# Reviewing a nanobody against a bacterial HMA domain

## The surface under the binder

The nanobody covers one face of the target, a small bacterial HMA (heavy-metal-associated) domain. Helix residues supply most of that face, and a loop and the edge of a strand complete it. It is largely made of small greasy side chains, with a few polar groups and exposed stretches of backbone among them. The structures and the verdicts below all come from computation; no binding was measured.

Target sequence: MNEIVLSVTGMTCGGCVNSVTKVLTALPGVKTADVTLTPGQARVTYDPARVARAAMVQAIVNAGFGVTD

Starting nanobody: QVQLVESGGGLVQAGDSLRLSCAASGRTSSYYNMGWFRQALGKEREFVAVINWFGDRTYYTDSVKGRFTISRDNAKNTVYLQMNSLKPEDTAVYYCARPIFNFFTKRLYPEGETYWGQGTQVTVSS

Folding the sequences together gives this model.
């Protein structure tokens, strides 16, 4: 299992945190997603054979938020 | 800071086409969605269209579906709105923005810092 921290922009409330958590944990290969508002981050534990950073970014963006490098 | 500058508006006849452009400037190294809003005289600003960063998901307000197409060119940091079969009801000032829009639930979040420029006027005569 690997861990990655993604910087997430546009989250303004607890509902936004829940939305990001939901879309990340729905990805096959994601074990956990710990999402915070301050700082705007998603800490993801995942299986690198099943899911990559690109899929996580795609899920966050399609949930309405931004990701910074 | 990011600045959004809209262009391409004008006066046209019903049935004509226009293509709006939205150029983003300033330093950004991120993935974000872009959208178009419009505001007719005496009305509240309304959502028109949104596109995700990747260009593979879009969403339109019902009144423009089939007539308007949103697209983006990330190399040019530019978003476009192709407006076909224009109607007098499309007359408005058009603004681009970075909306918080969930493509899974089709929900537009009311919060968020959006940069609004002066907009570009589109006038469609009957």
């Amino acid at each position: 299992m690997n861990e990655i921290v993604l910087s997430v922009t546009g989250m303004t409330c607890g509902g936004c945190v829940n939305s990001v958590t939901k879309v990340l944990t729905a990805l096959p290969g994601v074990k956990t997603a710990d999402v915070t508002l301050t700082p705007g981050q998603a800490r993801v534990t995942y299986d690198p054979a099943r899911v990559a950073r690109a899929a996580m970014v795609q899920a966050i963006v399609n949930a309405g938020f931004g990701v910074t490098d | 800071q990011v600045q959004l500058v809209e262009s391409g508006g004008g006066l046209v006849q019903a049935g004509d086409s226009l293509r709006l452009s939205c150029a983003a400037s300033g330093r950004t190294s991120s993935y974000y969605n872009m959208g178009w809003f419009r505001q007719a005289l005496g009305k509240e600003r309304e959502f028109v269209a949104v596109i995700n960063w990747f260009g593979d998901r879009t969403y339109y307000t019902d009144s423009v579906k089939g007539r308007f197409t949103i697209s983006r060119d990330n190399a040019k940091n530019t978003v476009y709105l192709q407006m076909n079969s224009l109607k007098p009801e499309d007359t408005a000032v058009y603004y681009c923005a970075r909306p918080i829009f969930n493509f899974f639930t089709k929900r537009l979040y009311p919060e968020g810092e959006t940069y609004w420029g002066q907009g570009t006027q589109v006038t469609v005569s009957s």

Residues are numbered sequentially along each chain, not by an antibody scheme. In the starting model, CDR1 lay along the target's V57, V67, T68 and D69. CDR2 sat over V57, Q58, V61 and N62, and CDR3 reached V23, N62, A63 and F65. Each swap below was made on the best design up to that point, the current lead.

## CDR3 and CDR2 around the target's N62

Trial 1 was the swap F104V in CDR3. In the starting design, the F104 ring packed against the target's V23, N62 and A63. In the event of F104V, predicted affinity for the target would drop sharply, so the lead did not change. The model no longer placed the binder with any confidence, so V104 has no contacts worth reading. Valine is smaller and has no ring, which probably left this greasy spot underfilled.

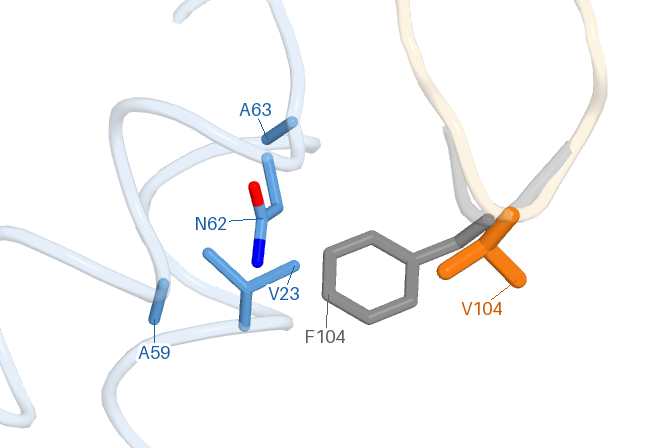
Binder swap F104V laid onto the earlier design's pose, with the old side chain in gray, the new one in orange and the target's V23, A59, N62 and A63 in blue. Here and below, any dashes link polar atoms that lie close in one sampled model; the text follows the consensus of the predictions, so the two can differ.

Trial 2 put a larger ring at the same place, F104W, again replacing the phenylalanine that touched V23, N62 and A63. In this binder, F104W was predicted to reduce binding, and the starting design remained the lead. W104 kept only the contact with the target's N62, although I100 gained one with G64. The bulkier indole may simply fit less well beside V23 and A63.

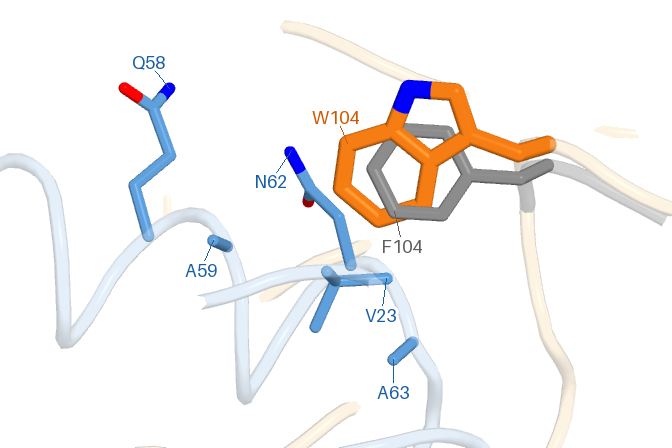
Binder swap F104W beside the target's V23, Q58, A59, N62 and A63.

Trial 3 moved to CDR2 with R57W. R57 had rested against the target's N62. With R57W engineered into the binder, the target was predicted to find it a tighter partner, and the swap was carried forward. W57 still lay against N62, while F54 lost its contact with V57. A broad aromatic side chain may cover N62 better than a flexible charged one, though the contact list alone does not show this.

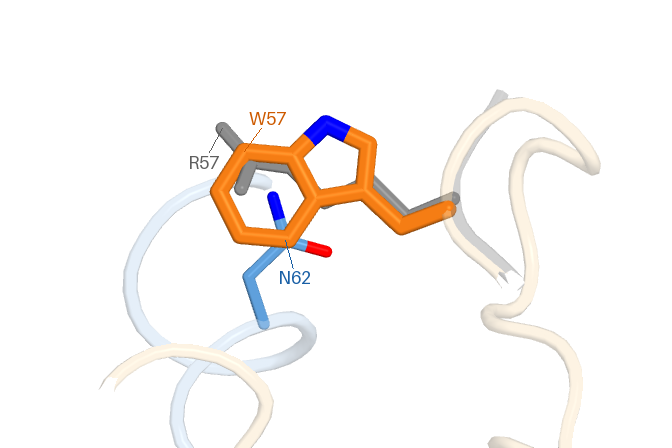
Binder swap R57W next to the target's N62.

## CDR3 at A63 and CDR1 at the strand

Trial 4 was N102L. N102 packed on the target's A63, and its side chain hydrogen-bonded to the A63 backbone. When N102L was introduced into the current lead, predicted binding declined steeply, and the lead stood. No trustworthy placement of the binder came out of the model. Leucine cannot form a side-chain hydrogen bond, so the loss of that bond is a likely cause.

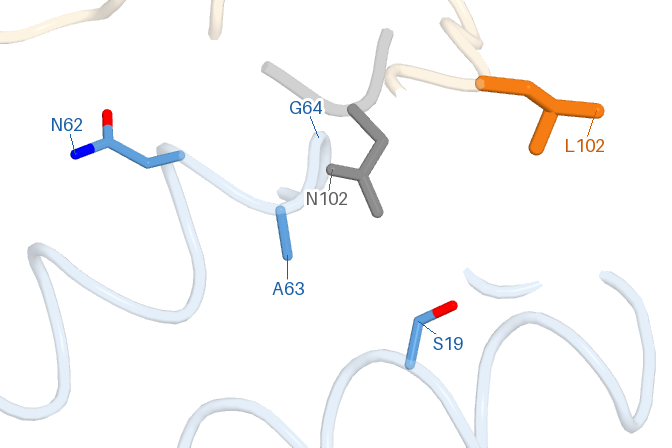
Binder swap N102L laid onto the earlier design's pose, with the target's S19, N62, A63 and G64.

Trial 5 was Y31N in CDR1. The Y31 ring packed on the target's V57 and V67, and the residue's backbone paired with that of V67. The computed effect of Y31N on binding was strongly unfavorable, and the lead was kept. Here too the binder's position could not be modelled reliably. Asparagine is small and polar, and probably a poor substitute for an aromatic ring between two valines.

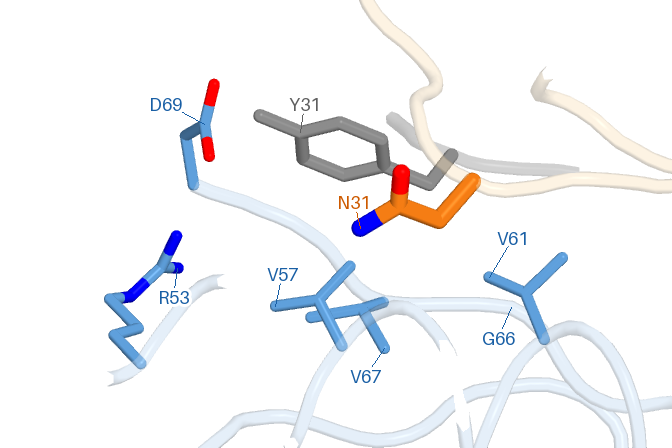
Binder swap Y31N laid onto the earlier design's pose, with the target's R53, V57, V61, G66, V67 and D69.

## CDR2 over the target's Q58 and N62

Trial 6 was D56S. D56 had only a glancing contact with the target's Q58. In the event of D56S, predicted affinity would decrease, and the lead was unchanged. S56 held no lasting contact with the target. The contact lost was so slight that it hardly explains the result; the removal of a negative charge may matter, but nothing here shows how.

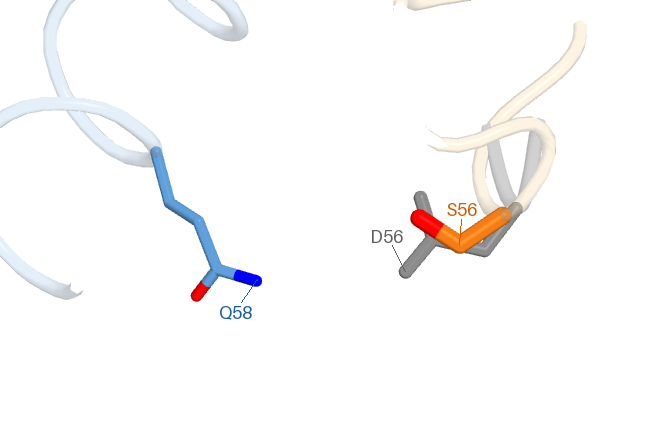
Binder swap D56S near the target's Q58.

Trial 7 was N52H. The side chain of N52 formed a hydrogen bond with the target's N62. N52H was predicted to reduce binding in this binder by a wide margin, and the lead stayed as it was. The modelled complex was too uncertain to read any contacts from H52. Histidine can also hydrogen-bond, but its ring is larger and shaped differently, so it may not have been able to replace the asparagine.

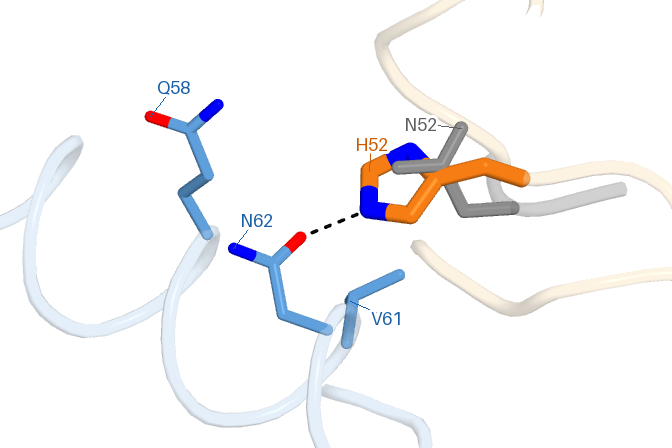
Binder swap N52H with the target's Q58, V61 and N62.

## N102 and Y31 revisited

Trial 8 was N102Y, at the residue that packed on the target's A63 and bonded to its backbone. With N102Y in place, the target was predicted to find the binder a much looser partner, and the swap was dropped. The model gave no dependable pose. Tyrosine carries a polar group but is far bulkier than asparagine, so size is the probable problem.

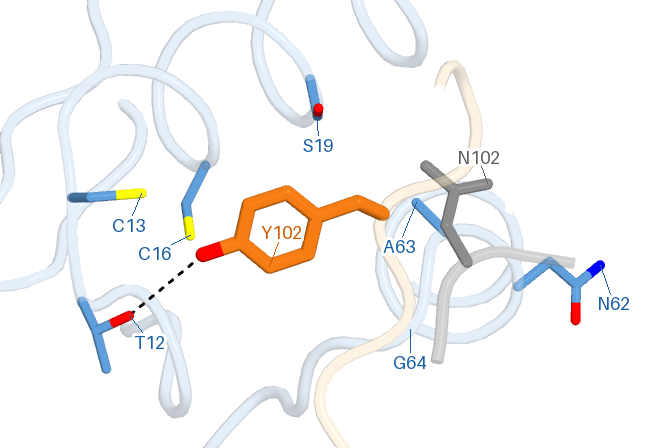
Binder swap N102Y with the target's T12, C13, C16, S19, N62, A63 and G64.

Trial 9 was Y31H, at the CDR1 residue that packed on V57 and V67 of the target and paired with the V67 backbone. When Y31H was introduced, predicted binding declined, and the lead held its place. H31 kept the V57 contact and the backbone pairing but no longer packed on V67. Histidine's ring is smaller and more polar, which probably suits a valine less well.

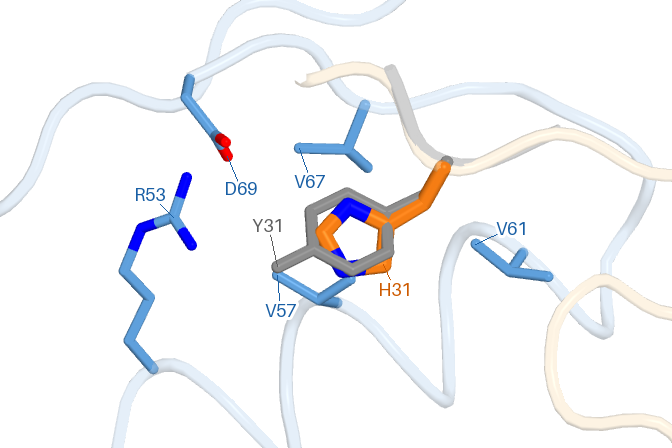
Binder swap Y31H with the target's R53, V57, V61, V67 and D69.

## CDR3 near the target's C16 and F65

Trial 10 was Y109L. In the current lead, Y109 packed on the target's C16 and hydrogen-bonded to S19. The predicted effect of Y109L on binding was favorable, and the swap joined R57W in the lead. L109 made only a faint contact with C16, and the bond to S19 was gone. The direct contacts therefore do not explain the gain, and its cause remains open.

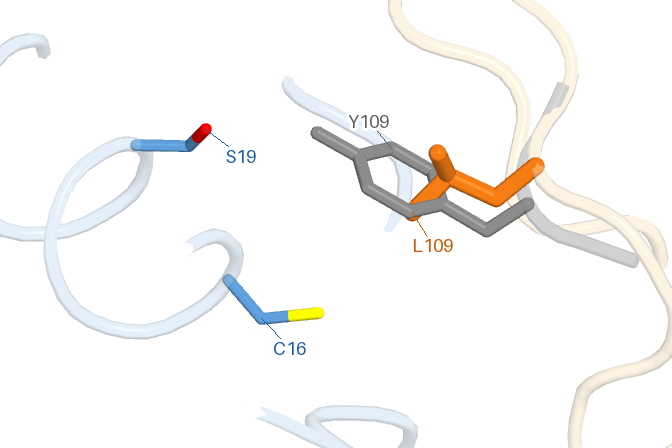
Binder swap Y109L beside the target's C16 and S19.

Trial 11 was I100L. In the new lead, I100 packed on the target's G10 and F65. In the event of I100L, predicted affinity would fall, so isoleucine stayed. L100 kept G10 but lost F65. L109 took up a contact with F65, and the backbone of S29 paired with that of D69, yet these gains did not make up the difference. The two side chains are equally greasy, so the difference probably lies in their shape.

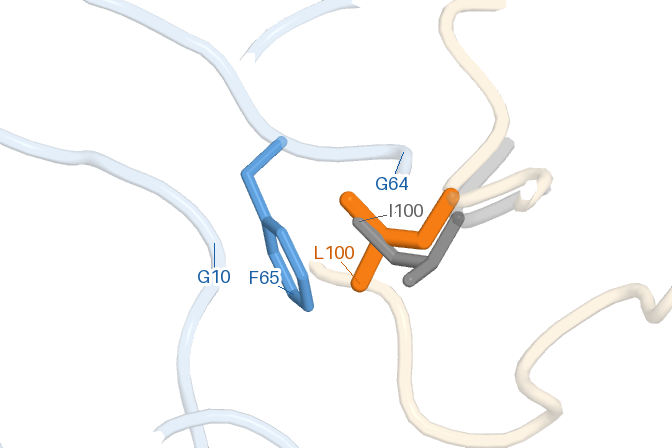
Binder swap I100L with the target's G10, G64 and F65.

Trial 12 was F104K, replacing the ring that sat against the target's V23, N62 and A63. F104K was predicted to reduce binding in this binder, and the lead was retained. K104 only grazed N62, and W57 lost its own contact with N62. A charged, flexible chain is probably a poor match for a spot lined by valine and alanine.

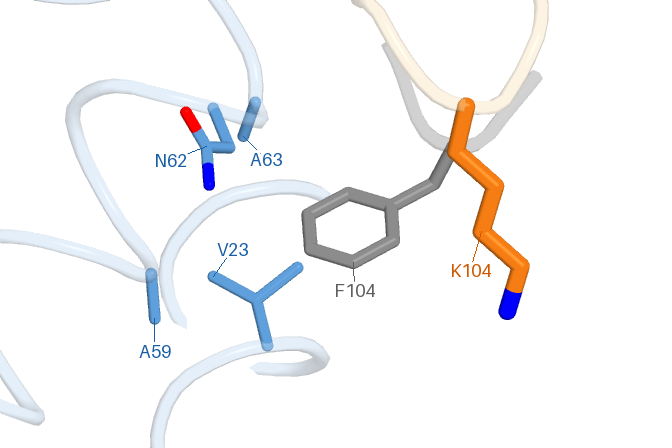
Binder swap F104K with the target's V23, A59, N62 and A63.

Trial 13 was I100Q, again at the residue packed on the target's G10 and F65. With I100Q engineered in, the target was predicted to find the binder a looser partner, and the lead did not move. The Q100 side chain hydrogen-bonded to the G10 backbone, but the packing was lost. L109 again touched F65 and S29 again paired with D69, while S30 let go of T68. One new polar bond probably did not repay the lost greasy contact.

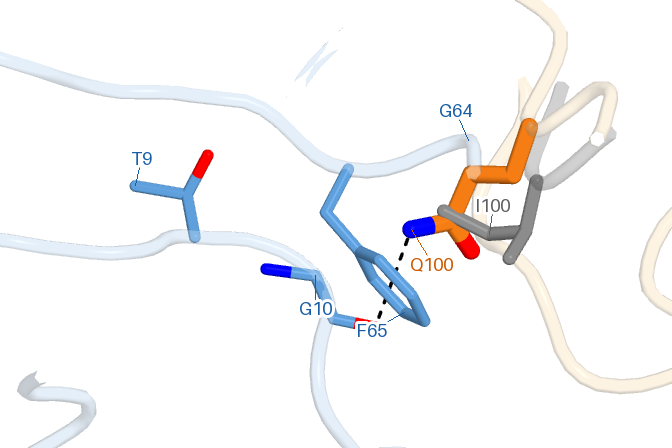
Binder swap I100Q with the target's T9, G10, G64 and F65.

## CDR2 and CDR3 along the helix and loop

Trial 14 was N52L, at the asparagine that hydrogen-bonded to the target's N62. When N52L was introduced into the current lead, predicted binding fell dramatically, and asparagine was kept. The model could not settle the binder on the target. Leucine has no polar group to offer N62, which is the likeliest reason.

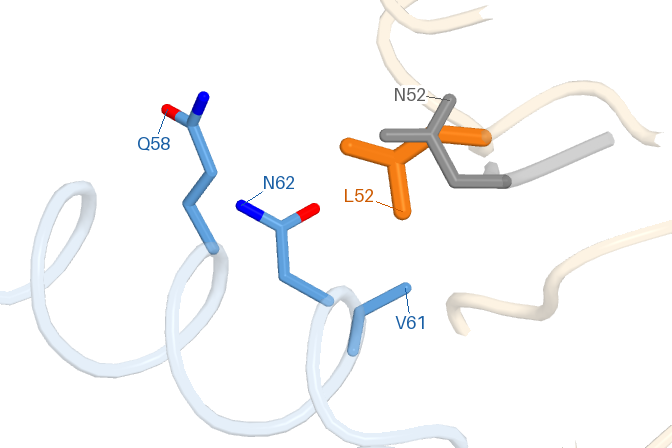
Binder swap N52L with the target's Q58, V61 and N62.

Trial 15 was F101I. F101 made no more than light contact with the target's N62, A63 and G64. The computed effect of F101I on binding was heavily unfavorable, and the lead was left alone. With no reliable pose, I101 has no contacts to compare. Such light contacts do not account for so large a loss; the missing aromatic ring may matter in some way they do not reveal.

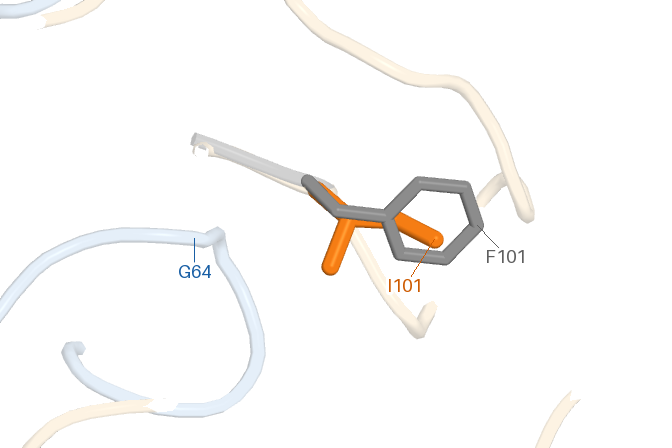
Binder swap F101I near the target's G64.

Trial 16 was F54Y. In the current lead, F54 packed on the target's Q58 and V61. In the event of F54Y, predicted affinity would increase, and the swap was adopted. Y54 kept both contacts, and its side chain added a hydrogen bond to the Q58 backbone. Tyrosine keeps the ring and adds a hydroxyl, which is probably what made the new bond possible.

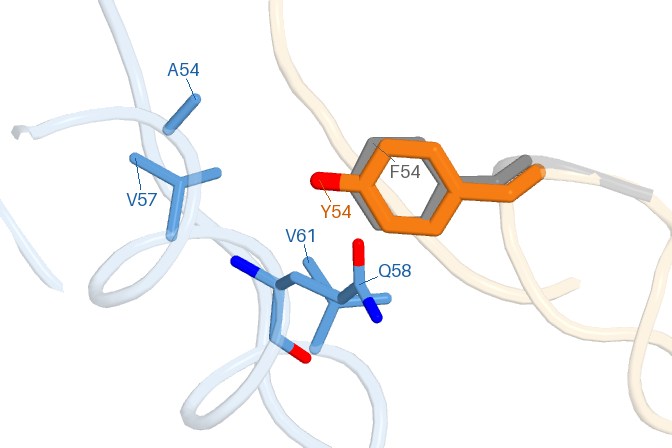
Binder swap F54Y with the target's A54, V57, Q58 and V61.

## The design that came out ahead

The overall best is the starting nanobody with R57W, Y109L and F54Y. It is predicted to bind far better than the start, and its interface is modelled with moderate confidence.

Final nanobody: QVQLVESGGGLVQAGDSLRLSCAASGRTSSYYNMGWFRQALGKEREFVAVINWYGDWTYYTDSVKGRFTISRDNAKNTVYLQMNSLKPEDTAVYYCARPIFNFFTKRLLPEGETYWGQGTQVTVSS

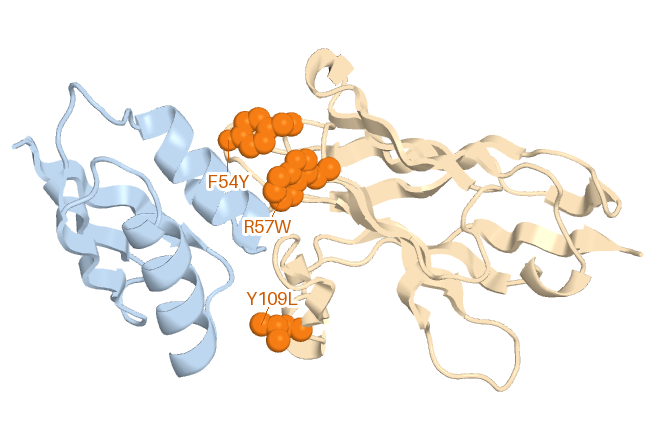
The whole final complex, with the target in pale blue, the binder in pale orange and the side chains that differ from the start as orange spheres.

## What this target wants from a binder

The predictions favor a binder that lays aromatic rings on the greasy parts of this face and places small amides at its polar points. Position 104 favors phenylalanine against the target's V23, N62 and A63: valine, tryptophan and lysine all fared worse. Position 31 favors tyrosine over V57 and V67, and histidine was predicted to cost less than asparagine.

Asparagine is favored at 52, facing N62, and at 102, facing the A63 backbone. Both a greasy and a ring-bearing replacement led to large predicted losses at each, so neither greasiness nor a polar ring made up for the amide. Position 100 favors isoleucine near G10 and F65, over both leucine and glutamine.

In CDR2, the predictions favor tryptophan at 57 over N62, and at 54 a tyrosine that packs on Q58 and V61 while bonding to the Q58 backbone. Three preferences have no clear explanation in the contacts: aspartate over serine at 56, phenylalanine over isoleucine at 101, and leucine over tyrosine at 109. They are best treated as observations from the model, not rules.

The main things to avoid are shrinking or charging the ring at 104, replacing the asparagines at 52 and 102, and trading the packing at 100 for a single polar bond. N33, which bonds to the V61 backbone, and F103, which pairs with the N62 backbone, were never varied, so their importance is inferred only from the contacts they make.